User: The target is an ArnR1-like winged helix-turn-helix domain-containing protein.

Target sequence: MVVKRRSRLEVIMDIMFLIQSKGGKVKPTHILYGANLSHGVLKENLDFLISKDFIRRIGDDKRIFYEITKEGLSQINEFRRIQKFKNAFGID

Starting nanobody, numbered sequentially like the target: QVKLEESGGGLVQAGRSLRLSCAASEHLSNILIMGWFRQAPGKERESVAVIIPISDETSYADSVKGRFTISRDNAKKTLYLQMNSLKPEDTAVYYCAAVLRRGSDKPSWGQGTQVTVSS

Here is the predicted structure of the unmutated complex.
């Protein structure tokens, strides 16, 4: 199998689309398996998304969820536009 | 809409280098996607190199990989294309294009700068 490592952008898009598809709030294990990530890659990208205010961590120590913010919803629209232009620009 | 101005083109011998510049009227943090395109006489315009400013992800056409490098200077609002090991096949008008993070999906285009590579 010719497997190209997903770019950081592609991983971020997969995570955010997954959360949106589940109603905007999801458990970490759902992201881990649904976006096909390792624990390390998951932590790195969740930390990044939180730092950008695209998602927020909610709940307590026993029940942790990640929720899309208003800024995150706006960013999803930008990701769709980026994908459109990457396809139209013909670089893949 | 963003205004784009290319510079740095010219006549150069094969095997040599040029650096193109694209000065933007907007901070690059306001740009969704930005890149370099080229059009040779009698051919369709093709993408050369693209950057996504928020992530610094870059992509290159196969014909220029390893020879061309896209980069930027945020303070100067400028995108660059370093073109090394130039070949006659690289002869074209080179254009800068950008799409803003907010607003229309129509790209803004520069006027183009001619690059001519002689053997």
């Amino acid at each position: 199998m010719v497997v190209k490592r997903r770019s950081r952008l592609e991983v971020i898009m997969d995570i955010m689309f997954l959360i949106q598809s589940k109603g905007g709030k999801v458990k970490p294990t759902h992201i881990l398996y649904g976006a096909n990530l390792s624990h390390g890659v998951l932590k790195e990208n969740l930390d990044f998304l939180i730092s950008k205010d695209f998602i927020r961590r909610i709940g307590d120590d026993k029940r942790i969820f990640y929720e899309i913010t208003k800024e995150g919803l706006s960013q999803i629209n930008e990701f769709r536009r980026i994908q459109k232009f990457k396809n139209a620009f013909g670089i893949d | 809409q963003v205004k784009l101005e290319e510079s740095g083109g010219g006549l150069v011998q094969a095997g040599r280098s040029l650096r193109l510049s694209c000065a933007a009227s907007e901070h690059l943090s306001n740009i969704l996607i930005m890149g370099w395109f080229r059009q040779a006489p009698g051919k369709e315009r093709e993408s050369v190199a693209v950057i996504i400013p928020i992530s610094d992800e870059t992509s290159y056409a196969d014909s220029v990989k390893g020879r061309f490098t896209i980069s930027r200077d945020n303070a100067k609002k400028t995108l660059y294309l370093q073109m090394n090991s130039l070949k006659p096949e690289d002869t074209a008008v080179y254009y800068c294009a950008a799409v803003l993070r907010r607003g229309s999906d129509k790209p803004s285009w520069g006027q183009g700068t001619q690059v001519t590579v002689s053997s």

Model: All structures and binding effects discussed here are computed predictions, not measurements.

User: What does V99G do in the binder's CDR3?

Model: Predicted binding is essentially unchanged. Valine rests against target F85, whereas glycine only grazes F85 and F89. Binder A97 and P107 pick up contacts with target F89 and A88, but binder E57 loses its salt bridge to target K86. These changes may cancel, and the starting design remains the incumbent.

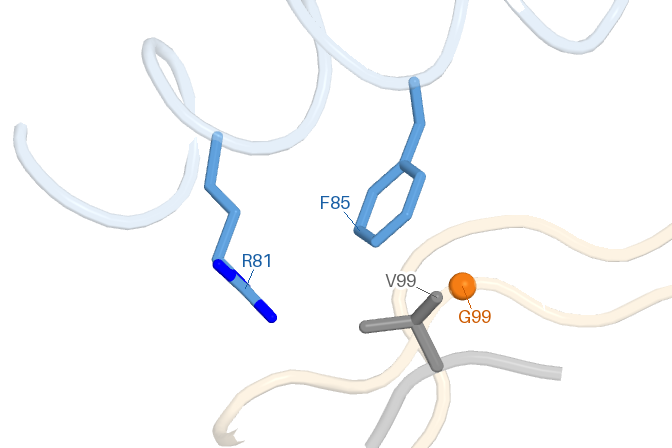
V99G near target R81 and F85, with the old side chain in gray, the new in orange and target residues in blue. Throughout, dashed lines are the polar contacts of just the one model drawn; the text follows the consensus of the predictions, so the two can differ.

User: What about E57D, in CDR2?

Model: It is expected to help, and this mutant becomes the incumbent. Glutamate hydrogen-bonds to target S7, touches L9 and pairs with K86. Aspartate gives up the salt bridge but keeps the other contacts and adds a hydrogen bond to the L9 backbone. Its shorter reach probably suits the exposed backbone at the start of this helix. Binder I54 and S55 also settle against target F54 and L9, respectively.

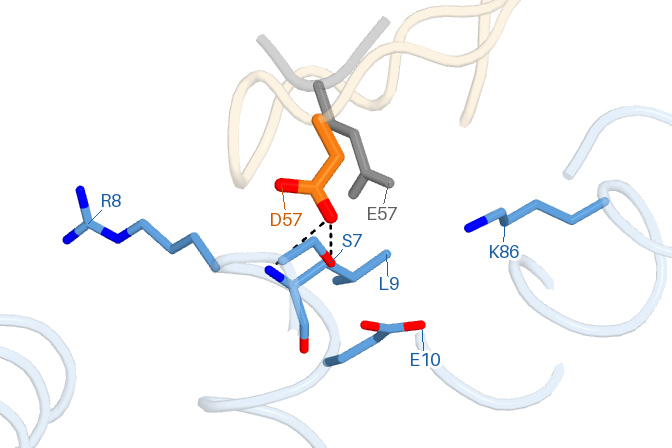
E57D with target S7, R8, L9, E10 and K86.

User: With D57 in place, how does V99P fare?

Model: It is about level by the score, so the incumbent stays. Proline covers target F85 as valine does. Binder L32 and I54 reach target F79, while framework S47 loses its hold on target F89 and I91, which looks like an even exchange.

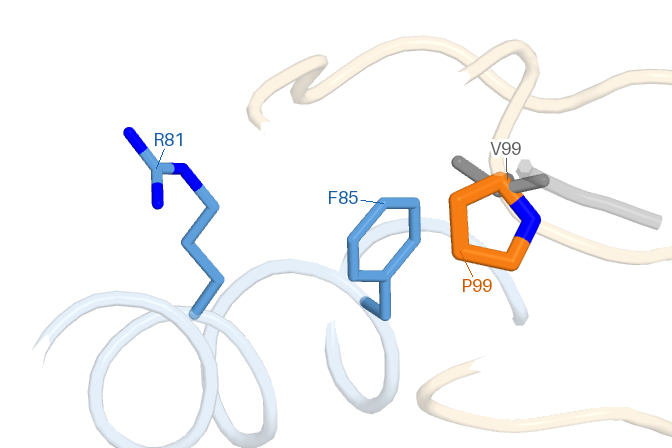
V99P beside target R81 and F85.

User: And D57G?

Model: Predicted binding is reduced. Aspartate's hydrogen bonds to target S7 and the L9 backbone disappear, along with its packing against L9. Glycine makes no lasting contact, and nothing elsewhere appears to compensate.

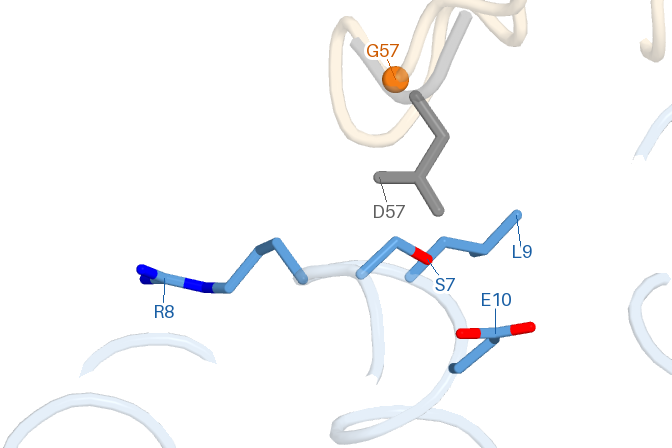
D57G with target S7, R8, L9 and E10.

User: What happens with L32Y/S59K, in CDR1 and CDR2?

Model: The pair is expected to hurt badly. In the incumbent, L32 nestles among target E78, R81, I82 and F85, while S59 touches target I91 and hydrogen-bonds to the D92 backbone. The mutant cannot be placed reliably on the target, so there are no new contacts to interpret, and this result alone cannot single out either mutation.

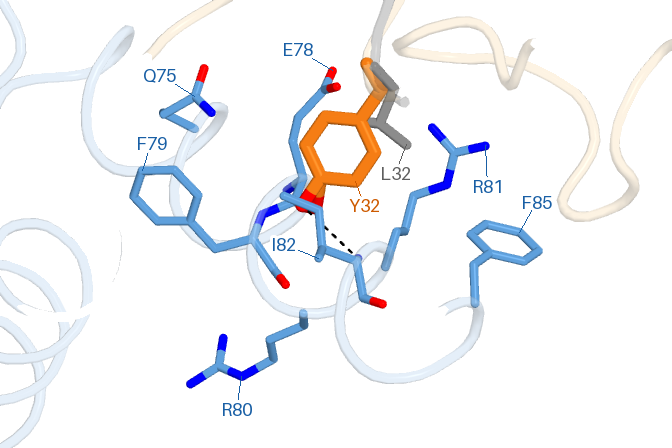
The L32Y site of L32Y/S59K, with target residues including E78, R81, I82 and F85.

User: How does D57M compare?

Model: It is inferior by the score. Methionine lies against target L9, I12 and F48 but loses aspartate's hydrogen bonds. The binder shifts, and its I52, I54 and S55 each give up a contact. The added hydrophobic packing apparently fails to cover those losses.

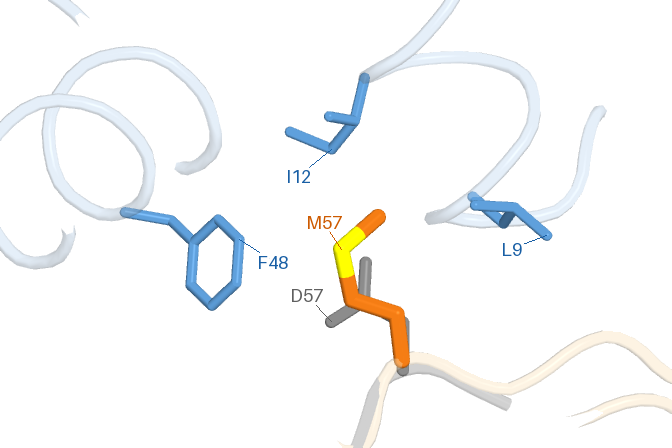
D57M near target L9, I12 and F48, with the old binder overlaid on the new pose.

User: What about D57S?

Model: Predicted binding stays about the same, and D57 is retained. Serine keeps none of aspartate's contacts with target S7 and L9. The binder repositions, however, bringing its F37 and P107 against target F85, and P107 against F89 too. That packing may offset the loss.

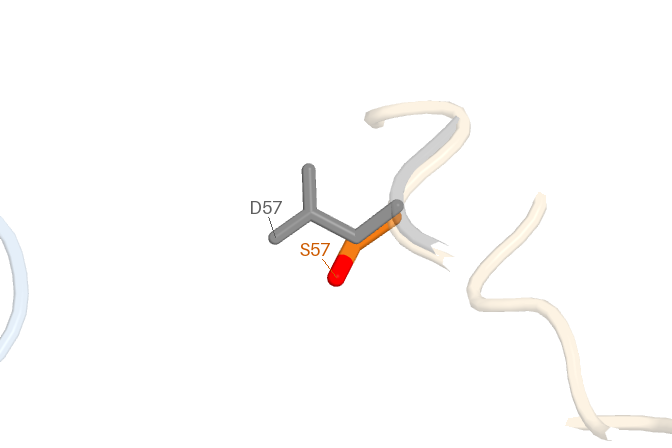
D57S, with the old binder overlaid on the new pose and no target residue near enough to draw.

User: And D57N?

Model: It is expected to make little difference, leaving the incumbent in place. Asparagine resembles aspartate in shape but lacks its charge, and it leaves target S7 and L9 to just brush K86. Binder F37 and P107 gain the same contacts as in the serine mutant, suggesting that aspartate's hydrogen bonds can be traded for packing elsewhere.

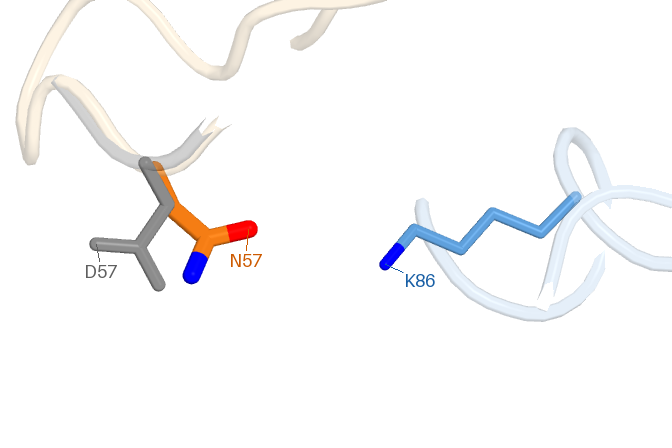
D57N near target K86, with the old binder overlaid on the new pose.

User: Back in CDR3, what does V99I do?

Model: Predicted binding is unchanged, so valine stays. Isoleucine meets target F85 just as valine does, and its extra carbon finds no new partner.

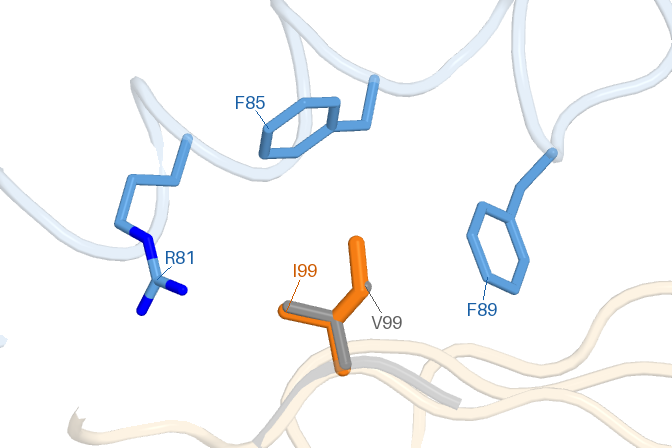
V99I with target R81, F85 and F89.

User: What about D105F in the same loop?

Model: This mutation is expected to hurt. Aspartate forms salt bridges with target R81 and K84 and touches F85, while phenylalanine only leans on R81. Binder R101 also loses a hydrogen bond to target Q75. An aromatic ring seems a poor substitute for negative charge beside these basic residues.

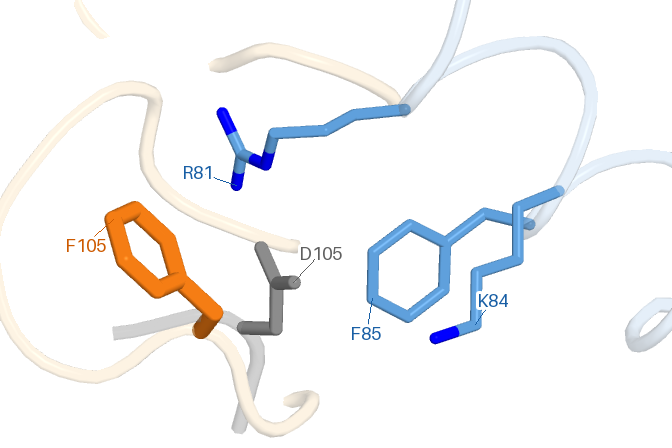
D105F with target R81, K84 and F85.

User: How does I52N/S104T fare, in CDR2 and CDR3?

Model: It roughly ties by the score and is not carried forward. Binder I52 sits against target L9, I82 and K86, whereas asparagine only skims I82. At binder position 104, serine and threonine both have marginal contact with target R81. New contacts from binder I33 and S59 to target K86 may compensate, though the two mutations' effects cannot be separated.

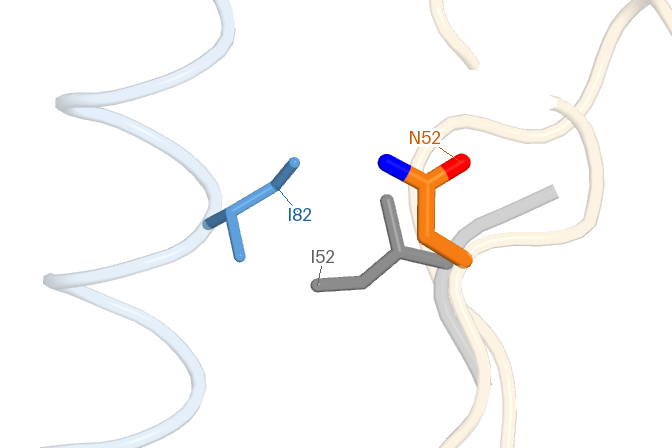
The I52N site of I52N/S104T near target I82, with the old binder overlaid on the new pose.

User: And P53I, in CDR2?

Model: Predicted binding is reduced. Neither proline nor isoleucine makes lasting contact with the target, and binder P107 even gains contact with target F89, so the contacts do not explain it. Proline may help hold CDR2 in shape.

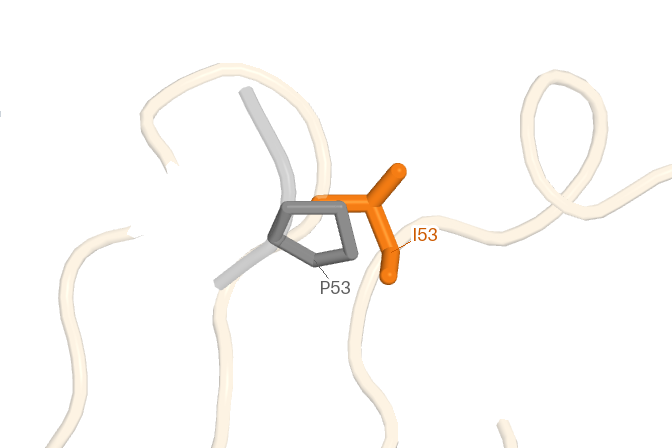
P53I, with no target residue near enough to draw.

User: What does S59K do alone?

Model: It is expected to be about neutral, and the incumbent stands. Lysine replaces serine's contacts with target I91 and the D92 backbone with a salt bridge to D92. That residue ends the target chain and may be too mobile to offer much gain.

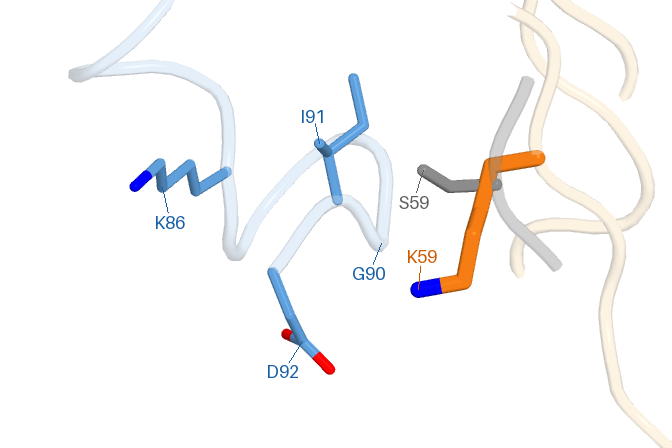
S59K with target K86, G90, I91 and D92.

User: And L32Y alone?

Model: It is inferior by the score. Tyrosine keeps leucine's partners, target E78, R81, I82 and F85, and adds a hydrogen bond to R81. But binder L100 loses its backbone hydrogen bond to R81, and binder R101 stops packing against E78, so the larger ring may crowd CDR3. Neither single mutation reproduces the large predicted drop of L32Y/S59K, which points to the combination.

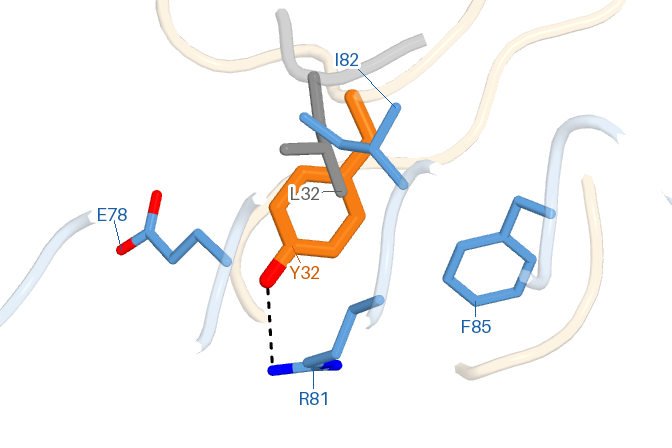
L32Y among target E78, R81, I82 and F85.

User: What happens with V99A?

Model: Predicted binding is improved, making this mutant the incumbent. Alanine still touches target F85. Nearby, binder R102 gains a salt bridge with target E71, a hydrogen bond to S74 and a backbone hydrogen bond to E78, although a few packing contacts are lost. Since glycine, proline and isoleucine bring no gain, a lone methyl group may strike a balance, keeping the F85 contact while letting CDR3 resettle.

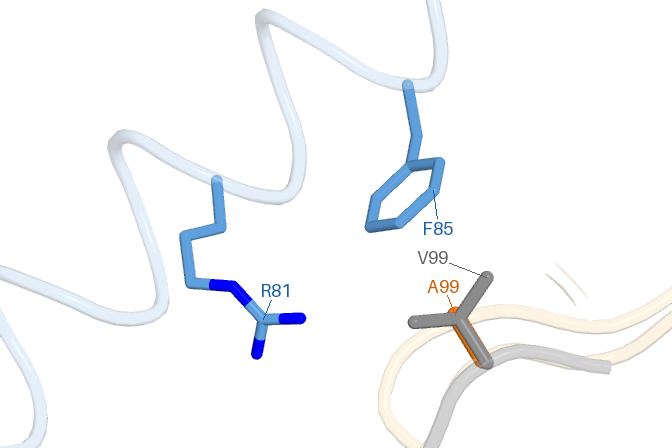
V99A beside target R81 and F85.

User: On top of D57 and A99, what does I54L/S104D do?

Model: The pair is expected to help, and both mutations join the incumbent. Binder I54 touches only target F54, while leucine also reaches target F48, K52 and F79. Its different branching seems to fit this largely aromatic patch. Binder D104 keeps serine's backbone hydrogen bond to target R81 and adds negative charge nearby. Leucine shows the clearer contact change, but neither mutation is tested alone.

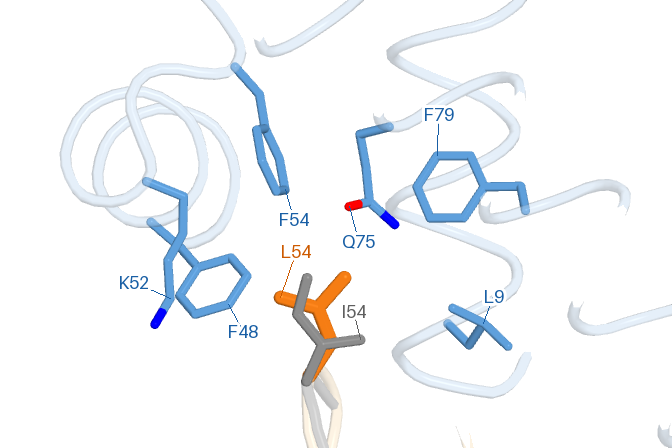
The I54L site of I54L/S104D, with target residues including F48, K52, F54 and F79.

User: How about P107K, in CDR3?

Model: Predicted binding is reduced. Both proline and lysine lie against target F85 and F89, so the contacts offer no clear cause. A flexible, charged chain may suit those rings less than compact, nonpolar proline does.

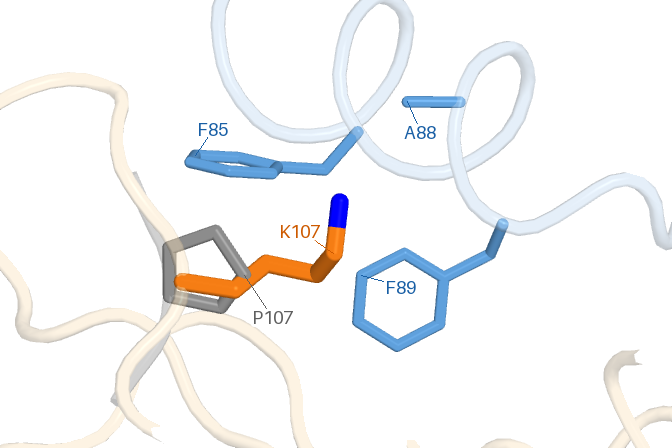
P107K with target F85, A88 and F89.

User: And S55R/D57N, in CDR2?

Model: It is far inferior by the score. In the incumbent, S55 fits against target R8 and L9, and D57 hydrogen-bonds to S7 and the backbone of R8 and L9. The mutant has no dependable predicted pose. Adding a bulky positive residue while removing a negative one beside target R8 is plausibly unfavorable. D57N alone is neutral on an earlier incumbent, but that does not establish S55R as the sole cause.

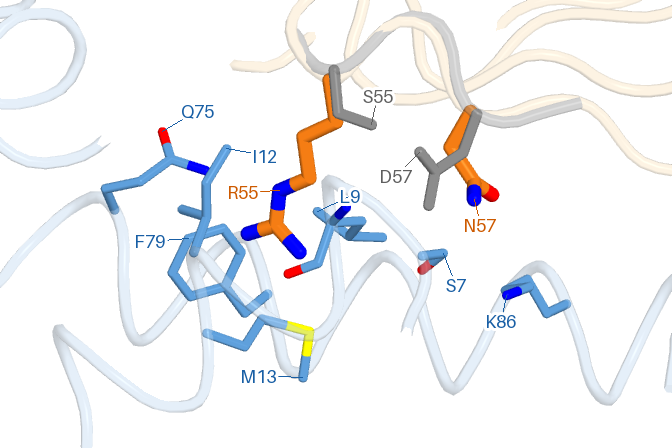
S55R/D57N overlaid on the incumbent's pose, with target residues including S7, L9, I12 and K86.

User: Which design is best overall?

Model: It is the I54L/E57D/V99A/S104D mutant. Its predicted binding is greatly improved over the start, and its interface is modelled with confidence.

Final sequence: QVKLEESGGGLVQAGRSLRLSCAASEHLSNILIMGWFRQAPGKERESVAVIIPLSDDTSYADSVKGRFTISRDNAKKTLYLQMNSLKPEDTAVYYCAAALRRGDDKPSWGQGTQVTVSS

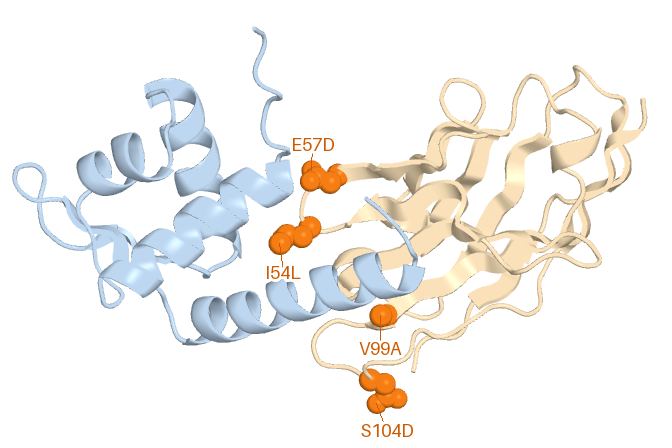
The whole final complex, with the target in pale blue, the binder in pale orange and side chains that differ from the start as orange spheres.

User: What does this target want from a binder?

Model: The predictions favor nonpolar cover for target I82, F85, F89 and I91, supplied by binder L32, I33, F37, V50, I52, A99 and P107. Alanine does best among the residues tried at 99. Binder L54 extends the cover to target F48, F54 and F79, though its support comes only in combination with D104.

Around that core, they favor well-placed polar groups. Binder D57 hydrogen-bonds to target S7 and the R8 and L9 backbone, with the small S55 alongside; serine or asparagine at 57 can match it when contacts rearrange. Target R81 takes a salt bridge from binder D105 and hydrogen bonds from the CDR3 backbone, while binder R101 and R102 engage target E71, S74, Q75 and E78.

In the binder, the predictions argue against tyrosine at 32, glycine or methionine at 57, phenylalanine at 105, and the proline replacements P53I and P107K. The combinations L32Y/S59K and S55R/D57N are expected to hurt most.